The target is a dinitrogenase iron-molybdenum cofactor biosynthesis domain-containing protein from Spirochaetales.

Target sequence: MADKEKTVESSPSKYRVAVASTDGESVNIHYGKSNLFYIYYVDDETGYDLVEKRSVTPVCQDGSHVKSDMEESVKQFKDCKYVVASRIGAGALQALTSSGIISMELPGSIDDAILKVWKYNRVQGLFSNLQSE

Starting antibody Fv, numbered sequentially along each chain: VH: QVQLQQSGAELVKPGASVKISCKASGYTSDRVYMNWVKQRPGKGLEWIGQIDPKSGGTNYNGKFKGKATLTADKSSSTAYMQFSSLTSEDSAVYFCARSNLISVHILGYWGQGTTLTVSS VL: DIQMTQTTSSLSASLGDRVSISCRASQDIDNELNWYQQKPDGTVKLLIHYVKLLASGVPSRFSGSGFGTDYSLTITNLEQEDIATYFCQQDDSGSVTFGAGTKLEIK

Backbone model:
């Protein structure tokens, strides 16, 4: 069970990824239509683990949205460095970006998506160390 | 948190076989690989290969193909390395070391090592 | 196979010193470079991965740098616990090779 420190803030080597999924196996749903996100904790040394199944209210229930609803929607992921879905609309992209959350459209298996996020993230880690000097 | 406990030292004759174990505890993910590393004085460290304990899939350093056989028992969280046709060149300390499915060769956790002595 | 060369087999330094350990790859390894520390009792731990990313619990006085074929590990404010052998390792292109190690002694 959960002896691990899964609640720590993002860092170059430890962070959370929210994945929109209906089955916990694949990235198969649009960000705005998903009522379920699988939250993974990624650690470069130990790999990744599912740490939460997060129920959310979909933003795009009838094909419309309000800007304030989108801003409230992204607050649900403030503990995540990355958000992954099969598709991410322009409004969601803008809101996620404004909140400092990196979003990616990565349809396919969740395992493949996490690998792609990890590859992207470790390159970012190189630049973070340089900037801190 | 993650600990790897290896079986004890072995003293064997040339031509014999030996099986070294590595038991994992404290980890929370099955998305891992178990790696094996050989250390001889003056030769540094040599990667032998890795096994996915869940599937049984293996990858070997070509130098050790036919020499080492990696197996795992996922119910006991134990990985094994078996050597056959031992020679004095196989005398070394052998480590198990854990990596994961995304960083497959970053060896994040190491066992204490098992000393193998092949005496002629 | 990619050869990893640590030309200095041992070095001696004083407490509080700054030391650097070099590691050279026989070809470009695209930043796939890790460092390991082996204490005198034989225990090994990951120190740094992907050139400069510190592993959990590693003090900030350890740092890594380099690119292409040339990499280094730097230890500042040297402490007694830093007596160890340090190994570099590449994991590019599906192969894994280690340097021969650099033994650090404190005089």
């Amino acid at each position: 069970m959960a002896d691990k420190e899964k609640t720590v803030e993002s860092s170059p080597s430890k962070y959370r990824v929210a994945v929109a999924s209906t089955d916990g196996e694949s990235v198969n749903i649009h960000y705005g239509k998903s009522n379920l996100f699988y939250i993974y904790y990624v650690d470069d040394e130990t790999g990744y683990d599912l740490v939460e199944k997060r129920s959310v209210t979909p933003v795009c229930q009838d094909g419309s949205h309000v800007k304030s609803d989108m801003e409230e929607s992204v607050k649900q992921f403030k503990d995540c460095k990355y958000v992954v879905a099969s598709r991410i609309g322009a409004g969601a992209l803008q809101a996620l970006t404004s909140s400092g959350i990196i979003s990616m459209e990565l349809p396919g298996s969740i395992d493949d998506a996490i690998l792609k996020v990890w590859k992207y993230n470790r390159v970012q880690g190189l630049f973070s160390n340089l900037q801190s000097e | 948190q993650v600990q790897l406990q290896q079986s004890g030292a072995e003293l064997v004759k040339p031509g014999a076989s030996v099986k070294i174990s590595c038991k994992a505890s404290g980890y929370t993910s099955d998305r891992v690989y178990m790696n094996w590393v050989k250390q001889r004085p003056g030769k540094g460290l040599e990667w032998i290969g890795q096994i996915d304990p869940k599937s049984g899939g293996t990858n070997y350093n070509g130098k050790f193909k036919g020499k080492a056989t990696l197996t795992a028992d996922k119910s006991s969280s134990t990985a094994y390395m078996q050597f056959s046709s031992l020679t004095s060149e196989d005398s070394a300390v052998y480590f198990c070391a854990r990596s994961n499915l995304i960083s497959v060769h970053i060896l994040g956790y190491w066992g204490q090592g098992t000393t193998l002595t092949v005496s002629s | 196979d990619i050869q990893m060369t640590q030309t200095t087999s041992s070095l001696s330094a004083s407490l509080g010193d700054r030391v650097s350990i070099s590691c050279r790859a026989s070809q470009d390894i695209d930043n796939e470079l890790n460092w390991y520390q082996q204490k005198p009792d034989g225990t090994v731990k990951l120190l740094i991965h992907y050139v400069k990313l510190l592993a959990s619990g590693v003090p900030s006085r350890f740092s890594g740098s380099g690119f292409g074929t040339d990499y280094s590990l730097t230890i500042t404010n040297l402490e007694q616990e830093d007596i160890a052998t340090y190994f570099c390792q590449q994991d590019d292109s599906g192969s894994v090779t280690f340097g021969a190690g650099t033994k650090l002694e404190i005089k």

All structures and binding outcomes here are computed predictions, with no experiments behind them.

The first variant pairs heavy-chain T28S with light-chain Y50Q. Heavy-chain Thr28, in CDR-H1, only grazes the target's Asp49, while light-chain Tyr50, in CDR-L2, rests against Arg122 and Leu126 on a target helix. Against the target, this variant is predicted to perform far worse than the starting antibody, which remains the working design. No reliable bound structure emerges. Losing the aromatic ring from the helix is a plausible cause, though the two mutations are not tested separately.

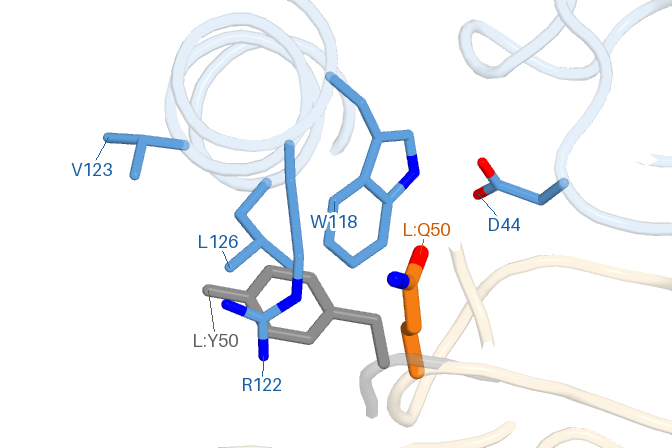
Light-chain Y50Q, with the old side chain in gray, the new one in orange and target residues including Arg122, Val123 and Leu126 in blue. Only one of the repeated predictions is pictured each time, with dashes for its possible hydrogen bonds; the discussion ignores those that don't recur across predictions.

The next variant makes two light-chain mutations, Y50M and L53W. Both lie in CDR-L2, where Tyr50 covers target Arg122 and Leu126, and Leu53 sits against target Gly125. In the prediction, the pair seems to hurt binding badly, and the antibody cannot be placed with confidence. Methionine is hydrophobic but lacks tyrosine's flat face, and tryptophan may be too large to sit so close to the helix.

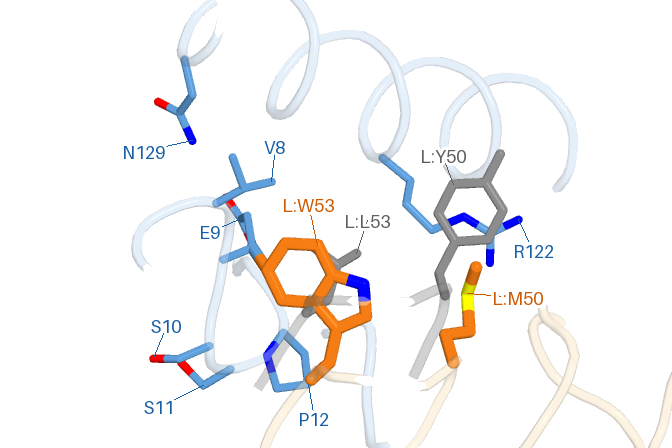
Light-chain L53W and Y50M, with target residues Val8 through Pro12, Arg122 and Asn129.

Heavy-chain S29D comes with light-chain Y50S. Heavy-chain Ser29 hydrogen-bonds to target Asp49 and the backbone of target Tyr48, and light-chain Tyr50 lies on the helix as before. Introduced into the binder, these mutations give a predicted affinity that is severely compromised. There is no trustworthy complex to inspect, but an aspartate could repel target Asp49, and serine would replace little of the tyrosine's surface.

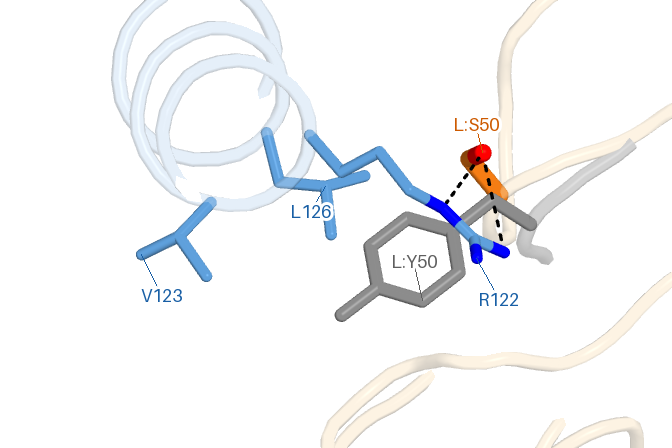
Light-chain Y50S beside target Arg122, Val123 and Leu126.

Another variant combines heavy-chain G108F, at a CDR-H3 glycine that brushes target Glu45, with light-chain Y50V at the helix contact. Its modelled binding underperforms the working design, and the bound arrangement is uncertain. Short, branched valine probably cannot span target Arg122 and Leu126 as a ring does, although the added phenylalanine has an unknown share in the result.

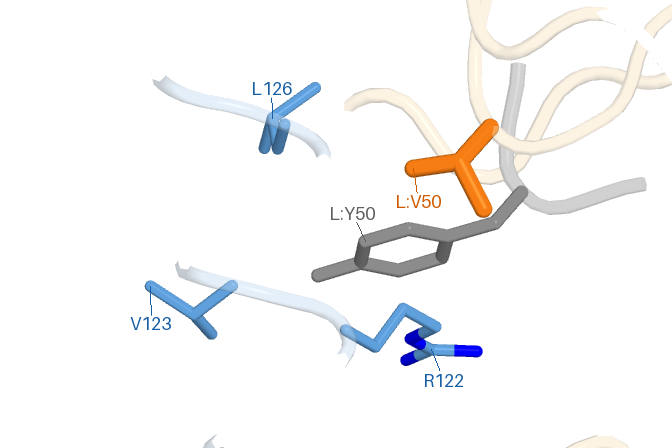
Light-chain Y50V beside target Arg122, Val123 and Leu126.

Next come heavy-chain D30T and I102L. Asp30 has no lasting contact with the target, whereas Ile102, in CDR-H3, sits on a largely hydrophobic patch formed by target Gly47, Tyr48, Leu115 and Trp118. If these mutations are introduced, binding is expected to improve, and both enter the working design.

Heavy-chain Leu102 keeps those contacts and also reaches target Ile114. Heavy-chain Thr30 stays out of contact, and its neighbor Ser29 loses its bond to the backbone of target Tyr48. Leucine branches farther from the backbone than isoleucine and may fit the patch better, though an indirect contribution from D30T remains possible.

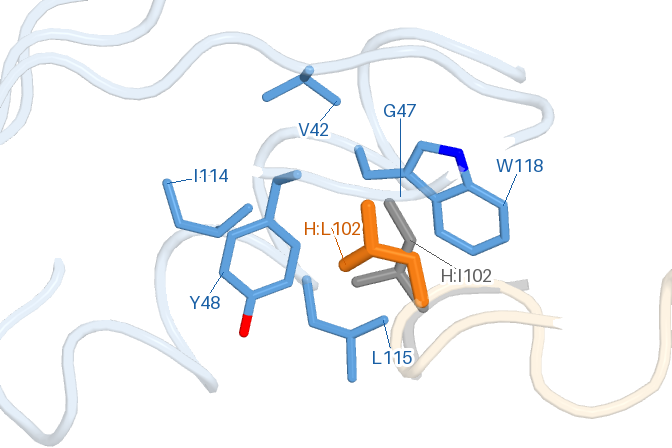
Heavy-chain I102L among target Val42, Gly47, Tyr48, Ile114, Leu115 and Trp118.

Heavy-chain S103D and G108Y both alter CDR-H3. Ser103 leans on target Trp118, and Gly108 now makes no consistent contact. In the computational screen, the pair is predicted to strengthen binding, so it is carried forward.

Heavy-chain Asp103 still touches target Trp118, while the new Tyr108 lies against the target's Asp44 and Glu45 and hydrogen-bonds to the Asp44 backbone. Heavy-chain Leu102 trades target Leu115 for Val42 and Asp44, and heavy-chain Arg31 gains a bond to the backbone of target Tyr48. Light-chain Ser56 gives up its side-chain bonds to target Lys14 and Glu45. A tyrosine filling empty space beside the target loop is an appealing explanation, but the aspartate may also help.

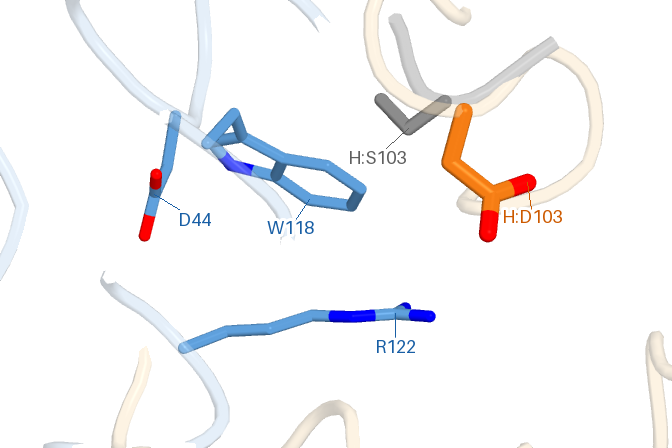
Heavy-chain S103D with target Asp44, Trp118 and Arg122.

In the same binder loop, heavy-chain L101Y and D103I replace a leucine that skims target Tyr48 and Leu115 and the aspartate on target Trp118. Against the target, this variant is predicted to perform worse than the working design. The new side chains touch much the same residues as the old ones. However, heavy-chain Leu102 shifts from target Val42 and Asp44 back to Leu115, and heavy-chain Tyr108 loses its hydrogen bond. The mutations may therefore act by changing how CDR-H3 sits.

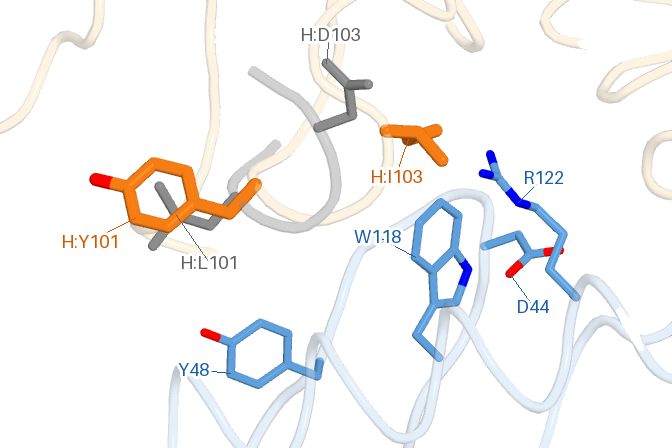
Heavy-chain D103I and L101Y with target Asp44, Tyr48, Trp118 and Arg122.

On the light chain, K52A is paired with D91S. Lys52 contacts target Leu126 and hydrogen-bonds to its backbone, while Asp91, in CDR-L3, has no regular partner on the target. By the computed result, the pair seems to help binding, and both mutations join the working design.

Light-chain Ala52 bonds through its own backbone to target Asn129, light-chain Ser91 remains out of contact, and heavy-chain Arg31 loses its bond to the backbone of target Tyr48. These changes do not clearly explain the gain. Removing a flexible positive side chain near the helix bearing target Arg122 is one possibility.

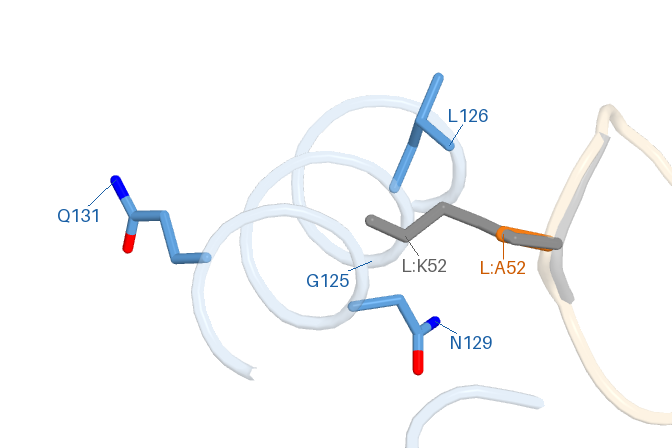
Light-chain K52A with target Gly125, Leu126, Asn129 and Gln131.

Heavy-chain S29E and R31K change CDR-H1. By now Ser29 only lightly meets target Thr46, Tyr48 and Asp49, while Arg31 lies against target Tyr48 and forms a salt bridge with target Asp111. Introduced together, the mutations leave the predicted affinity about the same, and the working design is unchanged. Heavy-chain Glu29 finds no stable contact, and Lys31 just grazes target Tyr48. The salt bridge disappears at little apparent cost, suggesting that it is not essential.

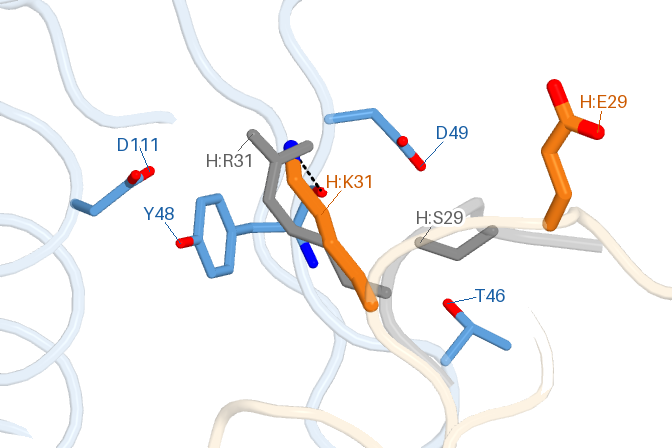
Heavy-chain R31K and S29E with target Thr46, Tyr48, Asp49 and Asp111.

Heavy-chain R31Y replaces the same arginine, this time alongside heavy-chain L101P, at a leucine in faint contact with target Leu115. The variant's computed binding falls short of the working design's. Neither new residue holds a contact with the target. Since lysine was tolerated without the salt bridge, likelier causes are the complete loss of that position's contact with target Tyr48, or proline constraining the CDR-H3 backbone.

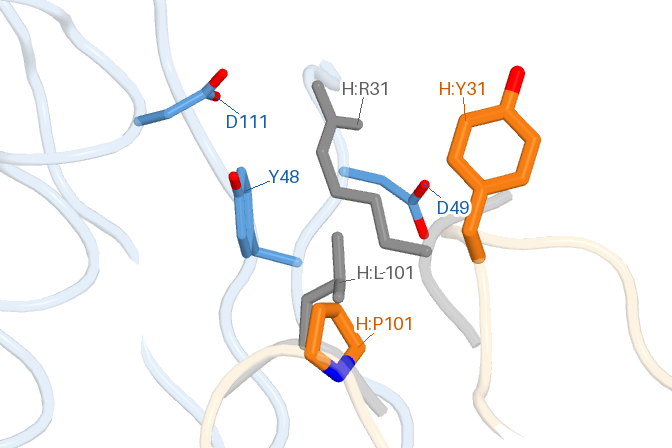
Heavy-chain R31Y and L101P with target Tyr48, Asp49 and Asp111.

The next variant joins heavy-chain T30Y to light-chain E32T. The threonine has no steady partner, but the glutamate, in CDR-L1, forms a salt bridge with target Arg122. If both mutations are made, binding is expected to weaken sharply. No dependable complex is predicted. Threonine is neutral and cannot preserve the charge pair, which may explain the drop, though a bulky tyrosine could also disturb CDR-H1.

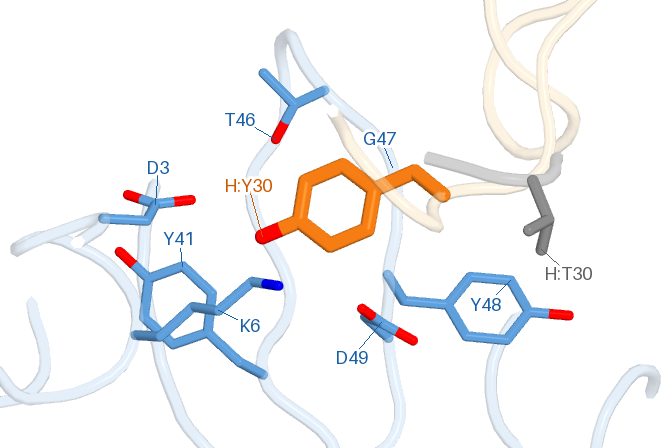
Heavy-chain T30Y with target residues including Tyr41, Thr46, Tyr48 and Asp49.

Heavy-chain N100R is combined with the reversion L102I. Asn100 hydrogen-bonds to the backbone of target Asp44 and Glu45 and nestles against target Thr46 and Gly47, while Leu102 touches target Asp44, Gly47, Tyr48 and Trp118. The screen predicts much weaker binding, with no convincing placement of the antibody. Isoleucine was accommodated in the starting design, so suspicion falls mainly on arginine. Its charge might seem to suit an acidic loop, but it is probably too long to reproduce asparagine's close backbone bonds.

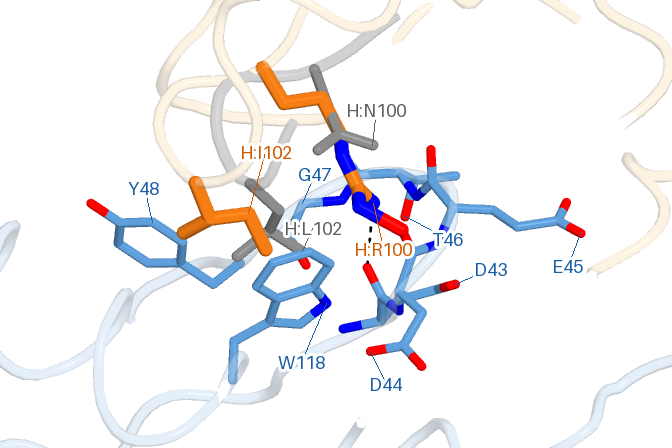
Heavy-chain L102I and N100R with target Asp43 through Tyr48 and Trp118.

Heavy-chain D103P and light-chain Y50S replace the aspartate on target Trp118 and the tyrosine that now spans target Arg122, Val123 and Leu126. Against the target, this variant is predicted to perform far worse than the working design.

The proline still meets target Trp118, but the serine retains only target Arg122. Light-chain Leu53 slides from target Arg122 to Leu126, and heavy-chain Leu102 loses target Asp44 and Gly47. Reduced coverage of the helix fits the earlier replacements of this tyrosine, and proline may add strain in CDR-H3.

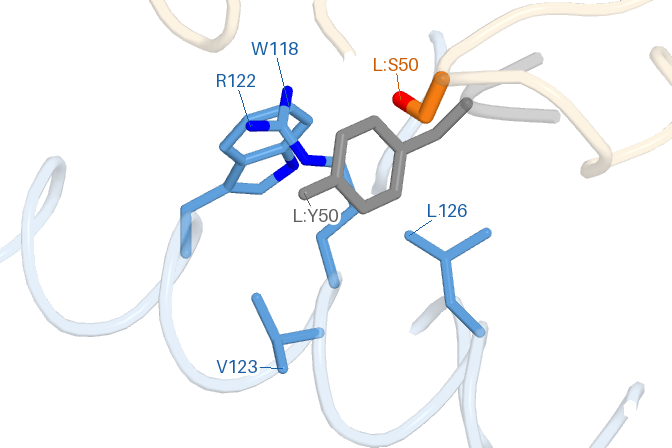
Light-chain Y50S with target Trp118, Arg122, Val123 and Leu126.

Heavy-chain P53L and K54R alter two CDR-H2 residues with no persistent target contact. In the prediction, the pair seems to help binding, and it becomes part of the working design. Neither new side chain settles on the target, but heavy-chain Arg31 regains its bond to the backbone of target Tyr48 and forms a salt bridge with target Asp49. The effect appears indirect, perhaps through CDR-H2 repositioning the neighboring CDR-H1.

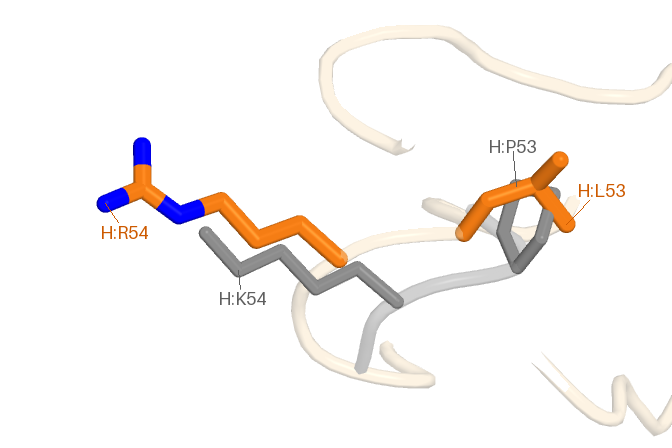
Heavy-chain P53L and K54R, with no target residue near enough to be shown.

Heavy-chain L102F and light-chain Y50F put phenylalanine at two contact sites. The leucine touches target Val42, Asp44, Gly47, Tyr48 and Trp118, and the tyrosine covers target Arg122, Val123 and Leu126. Introduced into the binder, they give a modelled affinity that is greatly reduced.

Heavy-chain Phe102 adds target Ile114 and Leu115 but leaves Asp44, and light-chain Phe50 loses target Val123. Heavy-chain Asp103 gains a salt bridge to target Arg122, yet heavy-chain Arg31 loses its newly gained bonds and heavy-chain Asn100 comes off target Thr46. The larger residue in the patch may push its neighbors out of position, and the missing tyrosine hydroxyl may matter too.

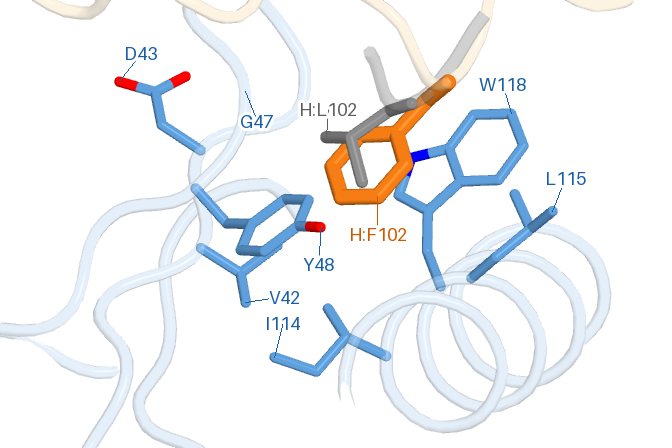
Heavy-chain L102F among target residues including Val42, Tyr48, Ile114, Leu115 and Trp118.

Heavy-chain L101F is paired with light-chain D92Y. The leucine now rests on target Tyr48, while the aspartate, in CDR-L3, makes no lasting contact. This variant's predicted binding underperforms the working design. The phenylalanine keeps the contact with target Tyr48, and the new tyrosine finds no partner. Heavy-chain Arg31 loses its links to target Asp49 and the Tyr48 backbone, and heavy-chain Tyr109 loses a hydrogen bond to target Glu45. The added bulk seems to unsettle polar contacts without supplying new ones.

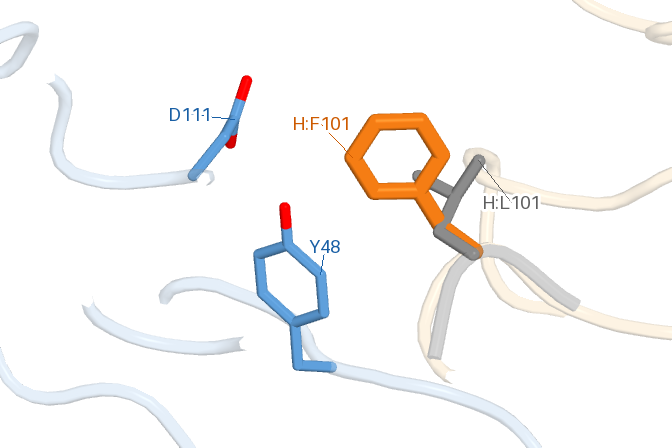
Heavy-chain L101F with target Tyr48 and Asp111.

The best design overall carries heavy-chain D30T, P53L, K54R, I102L, S103D and G108Y, plus light-chain K52A and D91S. It is predicted to bind far better than the starting antibody, and its interface is modelled with confidence.

Final sequence: VH: QVQLQQSGAELVKPGASVKISCKASGYTSTRVYMNWVKQRPGKGLEWIGQIDLRSGGTNYNGKFKGKATLTADKSSSTAYMQFSSLTSEDSAVYFCARSNLLDVHILYYWGQGTTLTVSS VL: DIQMTQTTSSLSASLGDRVSISCRASQDIDNELNWYQQKPDGTVKLLIHYVALLASGVPSRFSGSGFGTDYSLTITNLEQEDIATYFCQQSDSGSVTFGAGTKLEIK

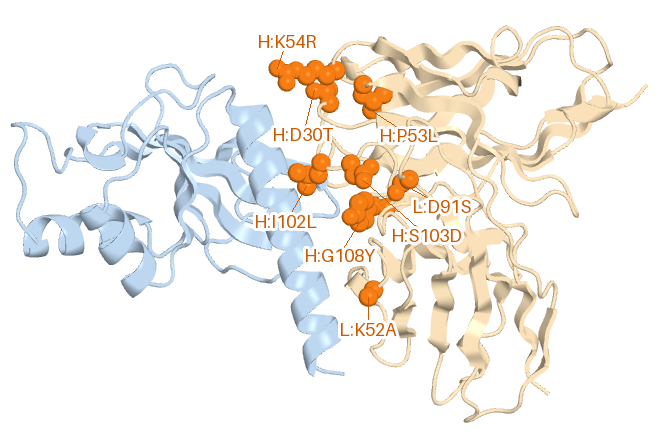
The final complex, with the target in pale blue, the binder in pale orange and side chains that differ from the start as orange spheres.

The predictions favor a binder that holds both the target's Asp44–Glu45 loop and its helical surface around Arg122. At the loop, they favor heavy-chain Asn100 for backbone hydrogen bonds, with tyrosines at heavy-chain 108 and 109 that both pack and hydrogen-bond. The adjacent patch around target Tyr48 and Trp118 suits a medium-sized hydrophobic residue, leucine, at heavy-chain 102, flanked by Leu101 and Asp103. Heavy-chain Arg31 adds bonds to target Tyr48 and Asp49, although lysine was tolerated in an earlier design.

Along the helix, the predictions favor light-chain Tyr50 across target Arg122, Val123 and Leu126, an acidic light-chain Glu32 opposite target Arg122, and alanine and leucine at light-chain 52 and 53.

Because mutations always came in pairs, these individual preferences are inferences. The most consistent warning is against replacing light-chain Tyr50, since every variant that does so is predicted to bind less well, even with phenylalanine. The predictions also discourage removing the charge at light-chain 32, placing arginine at heavy-chain 100, and crowding or stiffening CDR-H3 with aromatics at heavy-chain 101 and 102 or proline at 101 and 103.